The target was the flagellar assembly factor FliW from Tumebacillus.

Target sequence: MSIGQLESVKTTVMFPEGIPGFESVRVCSIERMEEGPFYLLEEEAGDLSLVLVDPEAFFHDYRLTVKPDELNVIGLCDETQAKVLVIATLAERPEDIRVNLKAPIILNKQNAQACQIIDTHGTYETRVPLFVGE

Starting binder sequence: LLELNRRLRRRYRRLSEEEKEEVKNKFMEIVGKVAYKDPERARRVMNAFPSIESFYVFVEFLKVRLFR

Predicted starting complex, target first:
């Protein structure tokens, strides 16, 4: 099956408040990479580019503690409409790839708006190995 | 993105059988280390990469991103 368009959806995503550290970011594209639960997020009018990972694909019991009002900025009323993605820190060796489980990006699938939140009440770390290895 | 993925898939398919075996061995090494500590997570890693080709494409894609 070599027709990638059947499995790949490039979607425009809006960050109403930007991203911490990149507060001017607004309009991005997000596209699922064919090779699994990985996404490429790119700023349309700038140079921000992030690789995102679906944490449920690698971490069985990943659960967030988020106050409901923290998600009001993206209009999220129904949690089944949320897509949770985490930022990957790239590395040359697979064993050195880390993900930020403490500060996921939450995407509202109904309106294509997203934000990054920080789970201050949880115990998750910012640089967790994607692959547990040595 | 789609064009880079297609290039990397073609590169994998042109690898020698010895080179493909090396990719498989690296993947199985990673899976084995994960499985020793957390068998459920090892199954998730295997499911995230439905083929050795998909693992190769992912790793090589990251190298391209890292060095660009």
């Amino acid at each position: 099956m070599s027709i990638g368009q059947l499995e790949s959806v490039k979607t425009t995503v809006m960050f109403p408040e930007g991203i911490p550290g990149f507060e001017s970011v607004r309009v991005c594209s997000i596209e699922r990479m064919e090779e699994g639960p990985f996404y490429l997020l790119e700023e349309e009018a700038g140079d921000l580019s992030l690789v995102l990972v679906d944490p449920e694909a690698f971490f069985h019991d990943y659960r967030l503690t988020v106050k409901p009002d923290e998600l009001n900025v993206i209009g999220l009323c129904d949690e089944t409409q949320a897509k949770v993605l985490v930022i990957a820190t790239l590395a040359e060796r697979p064993e050195d790839i880390r993900v930020n489980l403490k500060a996921p990006i939450i995407l509202n699938k109904q309106n294509a708006q997203a934000c990054q939140i920080i789970d201050t009440h949880g115990t998750y770390e910012t640089r967790v190995p994607l692959f547990v290895g040595e | 993105l789609l064009e880079l993925n297609r290039r990397l898939r073609r590169r994998y398919r042109r690898l020698s059988e010895e080179e493909k075996e090396e990719v498989k061995n690296k993947f199985m090494e990673i899976v084995g280390k994960v499985a020793y500590k957390d068998p459920e997570r090892a199954r998730r890693v295997m499911n995230a990469f439905p083929s050795i080709e998909s693992f190769y494409v992912f790793v090589e894609f990251l190298k391209v991103r890292l060095f660009r």

All structures and effects reported here were predicted by a structural model and, though plausible, have not been verified experimentally.

## Trial 1

F58→Y + L66→V, both in binder helix 4, gave a poorer predicted binder than the start and was not kept. Binder F58 had packed against target F38, I97 and F131, and L66 against target L90, A91 and E92. The variant could not be placed reliably. Burying a hydroxyl or shortening the leucine may have been responsible.

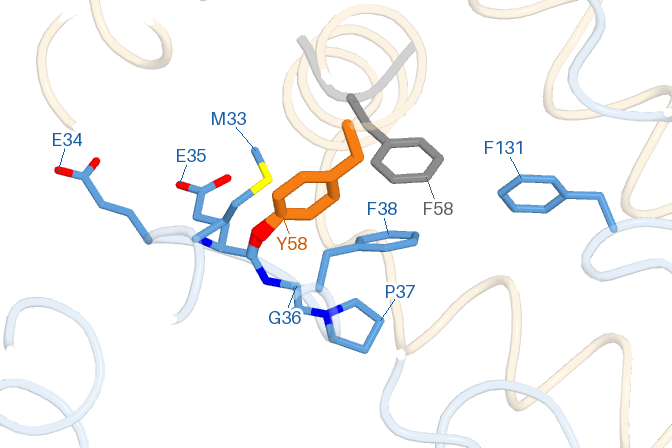
F58→Y near target M33–F38 and F131, with the old side chain gray, the new one orange and target residues blue. Here and below, any dashes link polar atoms that lie close in one sampled model; a bond that most other predictions lack is treated as absent in the text.

## Trial 2

R41→Y + R65→V left predicted binding about level, and the start was retained. In helix 3, the tyrosine kept one of two hydrogen bonds to the target backbone and lay against target F58, L130 and V132. In helix 4, valine exchanged polar bonds with target E42 and S49 for contact with L90. Gains and losses may have cancelled.

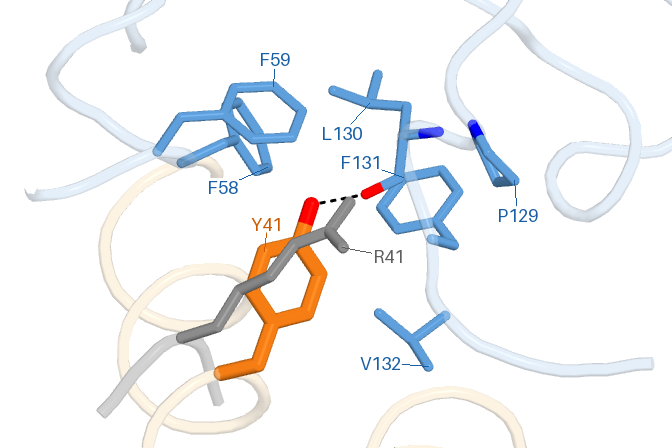
R41→Y beside target F58, F59 and P129–V132.

## Trial 3

The predicted effect of N5→E + R44→K was positive, and both replacements were carried forward. In helix 1, N5 had only grazed target E34, whereas glutamate packed against M33 and E34 and hydrogen-bonded to the E34 backbone, despite their like charges. In helix 3, K44 kept the bond to the target E56 backbone, lost one to H60 and added contact with F59. Neither replacement could be credited alone.

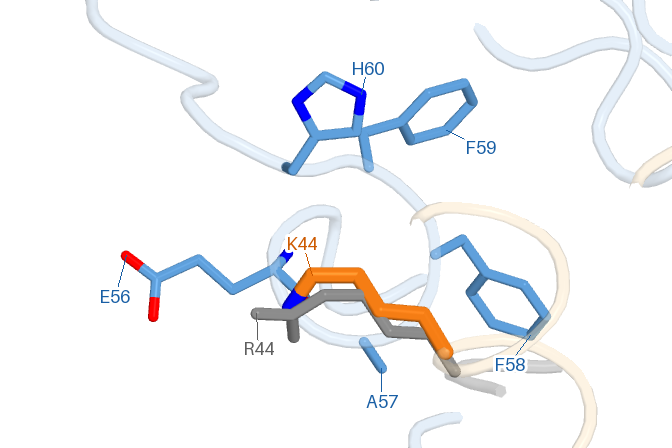
R44→K beside target E56–H60.

## Trial 4

With R41→N + F67→R, the modelled interface improved, giving a new best design so far. R41 had hydrogen-bonded to the backbone of target F58, P129 and L130; the shorter asparagine instead engaged both the backbone and side chain of target H60. At the end of helix 4, R67 formed a salt bridge with target E92, where phenylalanine had lacked a stable partner. Either polar pairing may have helped.

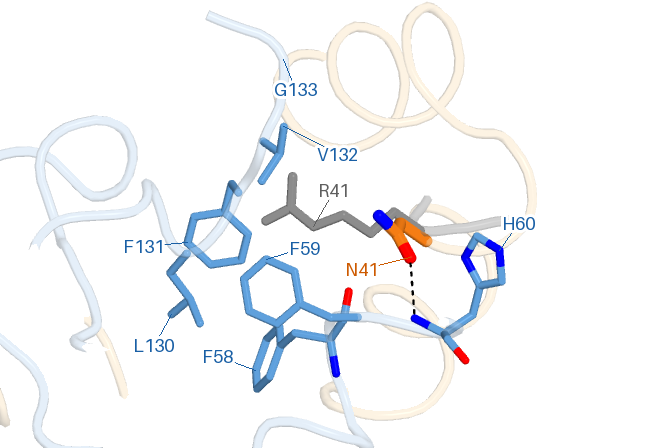
R41→N beside target F58–H60 and L130–G133.

## Trial 5

K63→G, in helix 4, made the design far less likely to bind, by the model, and was discarded. The lysine had only brushed target E92, yet the variant had no reliable binding arrangement. So slight a contact hardly explained the loss; more plausibly, flexible glycine destabilized the helix.

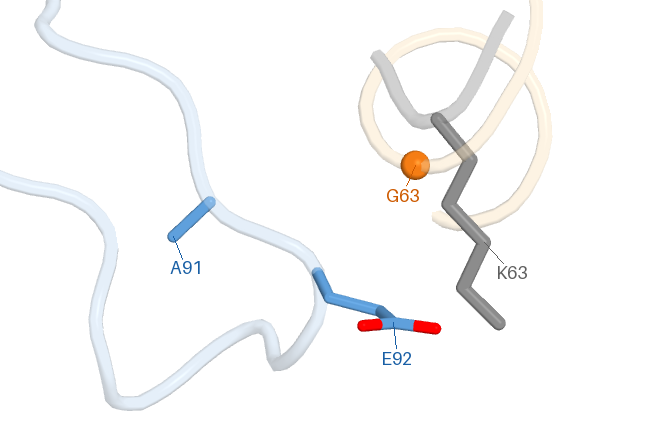
K63→G near target A91 and E92.

## Trial 6

E5→L + R65→P was far inferior by the score and was dropped. Binder E5 had bonded to the target E34 backbone, and R65 to target E42 and S49. No dependable complex was predicted. Neither new side chain can make such bonds, and proline probably also distorted helix 4, although the effects were not separated.

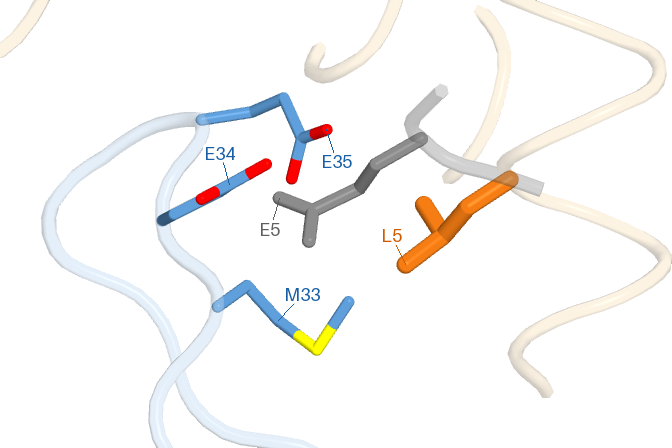
E5→L beside target M33, E34 and E35.

## Trial 7

V34→M + V59→W had a negative predicted effect and was not adopted. In helix 2, methionine added target V132 to an existing contact with F131. In helix 4, tryptophan stayed against target P94 and bonded to the E92 backbone. Elsewhere, binder D38, F58 and L62 lost contact with target H60, L130 and V51, respectively, suggesting that the added bulk disturbed the fit.

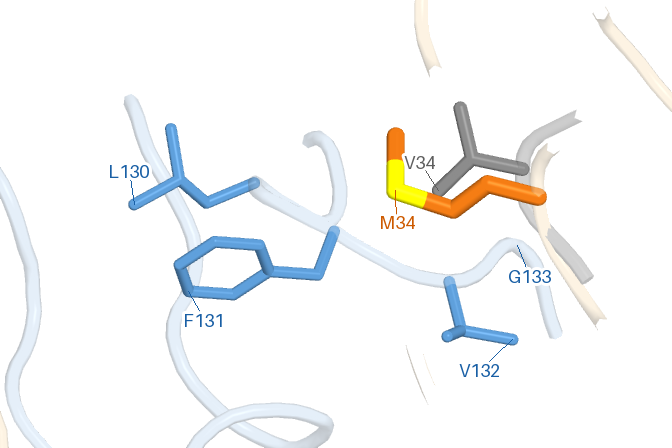
V34→M beside target L130–G133.

## Trial 8

K33→T, in helix 2, yielded a poorer predicted binder, so lysine stayed. It had only skimmed target V132 and G133, whereas threonine packed against V132. The contacts did not explain the decline, though threonine's low helix propensity may have contributed.

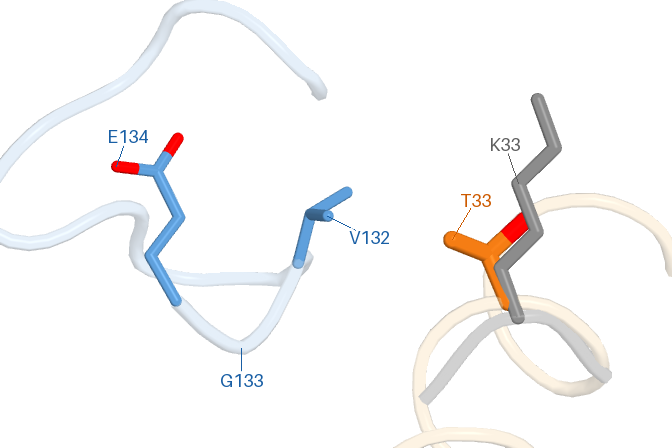
K33→T beside target V132, G133 and E134.

## Trial 9

Y36→K, also in helix 2, was superior by the score and was carried forward. Tyrosine had made no lasting contact, and lysine only just reached target E134. However, binder K33 gained a backbone-to-backbone hydrogen bond with E134, and binder K37 settled against target V132. The added positive charge may have drawn in the target's acidic C-terminus.

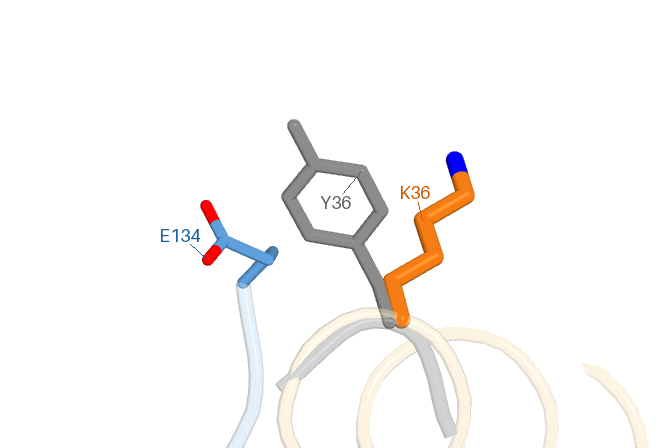
Y36→K near target E134.

## Trial 10

With R65→F, the modelled interface deteriorated, and arginine was retained. The ring packed against target L40, S49, V51 and L90, but the salt bridge to E42 and hydrogen bond to S49 were gone. Broader hydrophobic contact apparently did not compensate for these polar bonds.

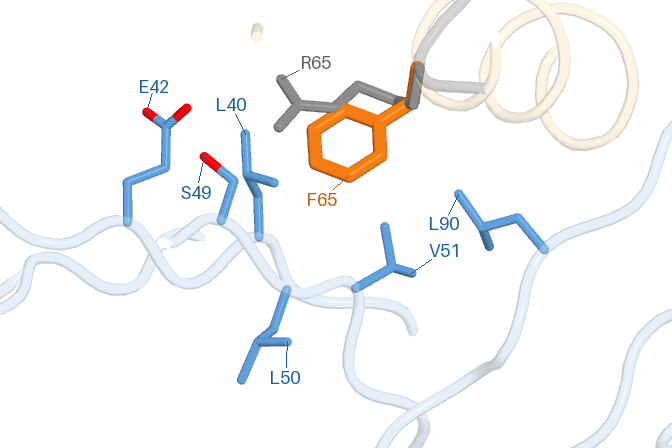
R65→F among target L40, E42, S49–V51 and L90.

## Trial 11

The predicted effect of K44→V was negative, leaving the best design so far unchanged. Valine still touched target A57, F58 and H60 but lost the packing and backbone hydrogen bond at E56. A short, branched side chain cannot supply that bond and may also have suited helix 3 less well.

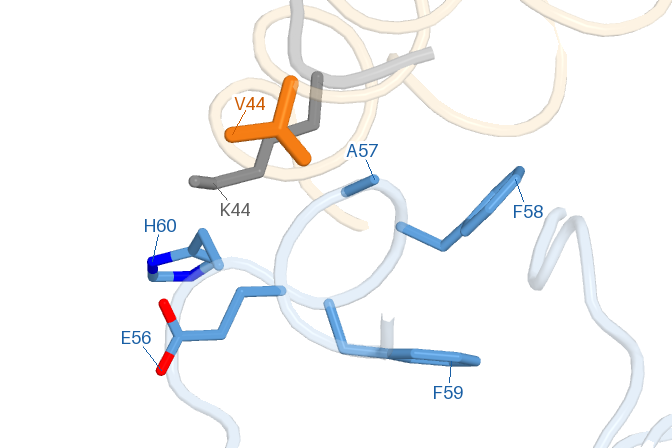
K44→V beside target E56–H60.

## Trial 12

K44→Q + R68→Y produced a much poorer predicted binder and was set aside. Glutamine remained against target A57 and H60 but lost E56 and F58. The binder's terminal residue 68 had no consistent contact before or after. The visible losses thus lay at position 44, although removing two positive charges near an acidic target may also have mattered.

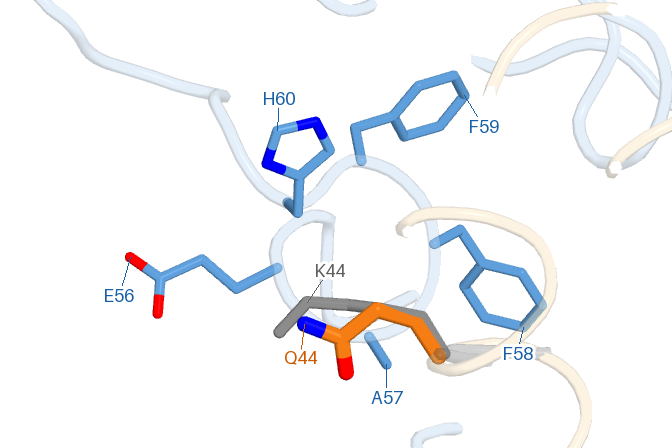
K44→Q beside target E56–H60.

## Trial 13

L62→A, in helix 4, made binding more likely, by the model, and was kept. Leucine had touched target V51, L90 and I97, while alanine reached only L90. In return, binder F61 met target V51, binder P50 met target E35, and binder R65 gained a bond to the target S49 backbone. The smaller side chain may have let the helix seat more favorably.

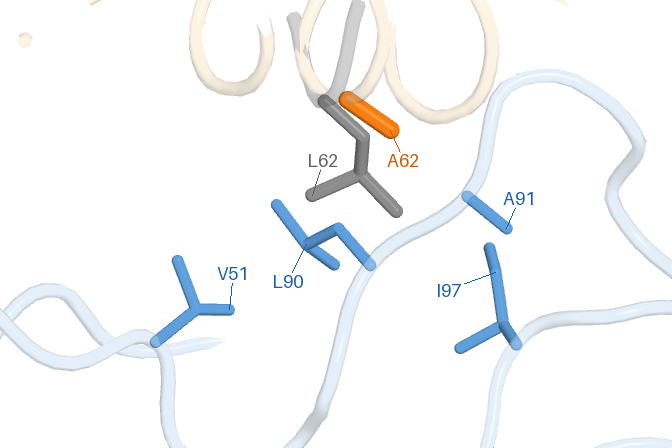
L62→A among target V51, L90, A91 and I97.

## Trial 14

K37→D + R65→L was inferior by the score and went no further. In helix 2, aspartate kept contact with target V132 but lost G133, and binder K33 lost its bond to target E134, perhaps through repulsion of the acidic tail. Leucine touched target L90 but could not reproduce arginine's bonds to E42 and S49. Either replacement could have accounted for the decline.

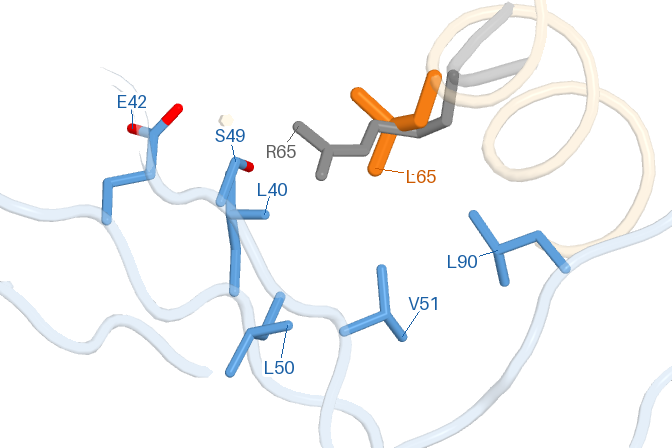
R65→L among target L40, E42, S49–V51 and L90.

## Trial 15

After V45→Q, in helix 3, the modelled interface deteriorated sharply, and valine was retained. Glutamine still lay against target F58 and F131 and added backbone hydrogen bonds to F58 and L130, but binder K44 lost its packing against target E56 and F58. A longer, polar side chain probably fitted this aromatic patch poorly.

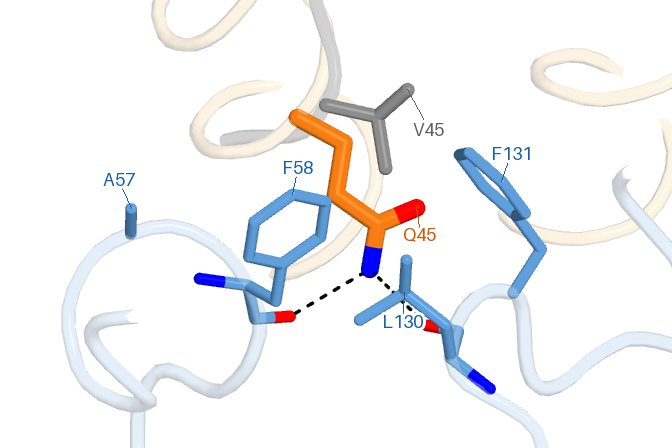
V45→Q among target A57, F58, L130 and F131.

## Trial 16

E5→Q + K26→I was roughly neutral in predicted effect and was not carried forward. Glutamine preserved the contacts with target M33 and E34 without pairing like charges. In helix 2, isoleucine lost the packing against target P94 and the salt bridge to E95. The effects may have offset each other, or both may have been small.

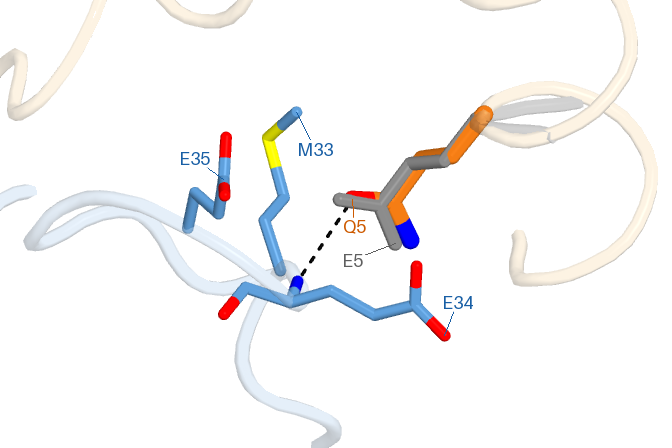
E5→Q beside target M33, E34 and E35.

## Trial 17

L1→M + K44→R was about as likely to bind, by the model, as the best design so far, which was retained. At the binder's N-terminus, methionine traded packing against target E31, M33 and L40 for contact with E34 and a backbone hydrogen bond to E31. Arginine preserved the bond to the target E56 backbone, consistent with either long, basic residue serving here.

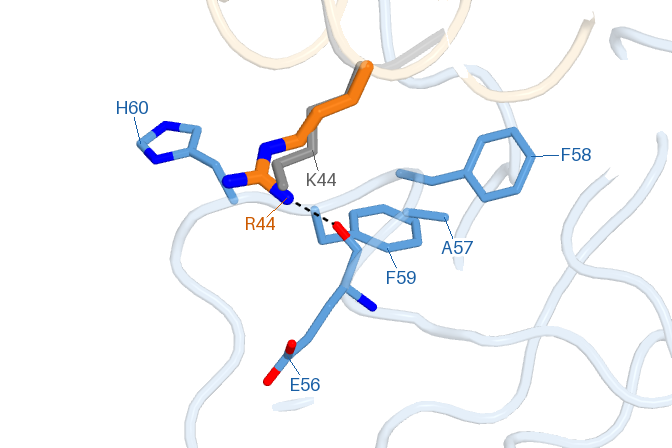
K44→R beside target E56–H60.

## Final design and target preferences

The best design overall came from trial 13 and carried N5→E + Y36→K + R41→N + R44→K + L62→A + F67→R. It was a far better predicted binder than the start, with a confidently modelled interface.

Final sequence: LLELERRLRRRYRRLSEEEKEEVKNKFMEIVGKVAKKDPENARKVMNAFPSIESFYVFVEFAKVRLRR

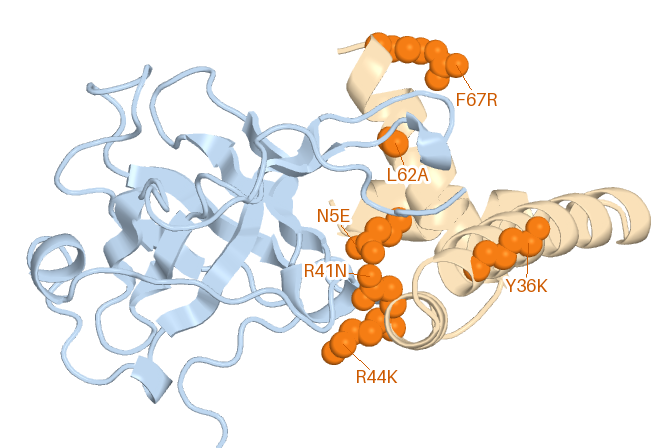
The final complex, with the target pale blue, the binder pale orange and side chains differing from the start as orange spheres.

The predictions favored a hydrophobic center, with binder I30, V34, V45, F49, F55, F58 and V59 covering target F38, F58, P94, I97 and F131. Nearby, alanine was preferred to leucine at binder position 62.

Around this center, they favored lysine or arginine at binder position 44 to reach the target E56 backbone, arginine at 65 for target E42 and S49, and lysines at 33, 36 and possibly 37 near the target's acidic tail. Binder E5 and N41 supplied hydrogen bonds to target E34 and H60, respectively, although neither was tested alone.

The predictions disfavored glutamine at binder position 45, valine at 44, phenylalanine at 65, and glycine or probably proline within helix 4. Added contacts were no guarantee of better predicted binding, particularly when they displaced existing packing or polar bonds.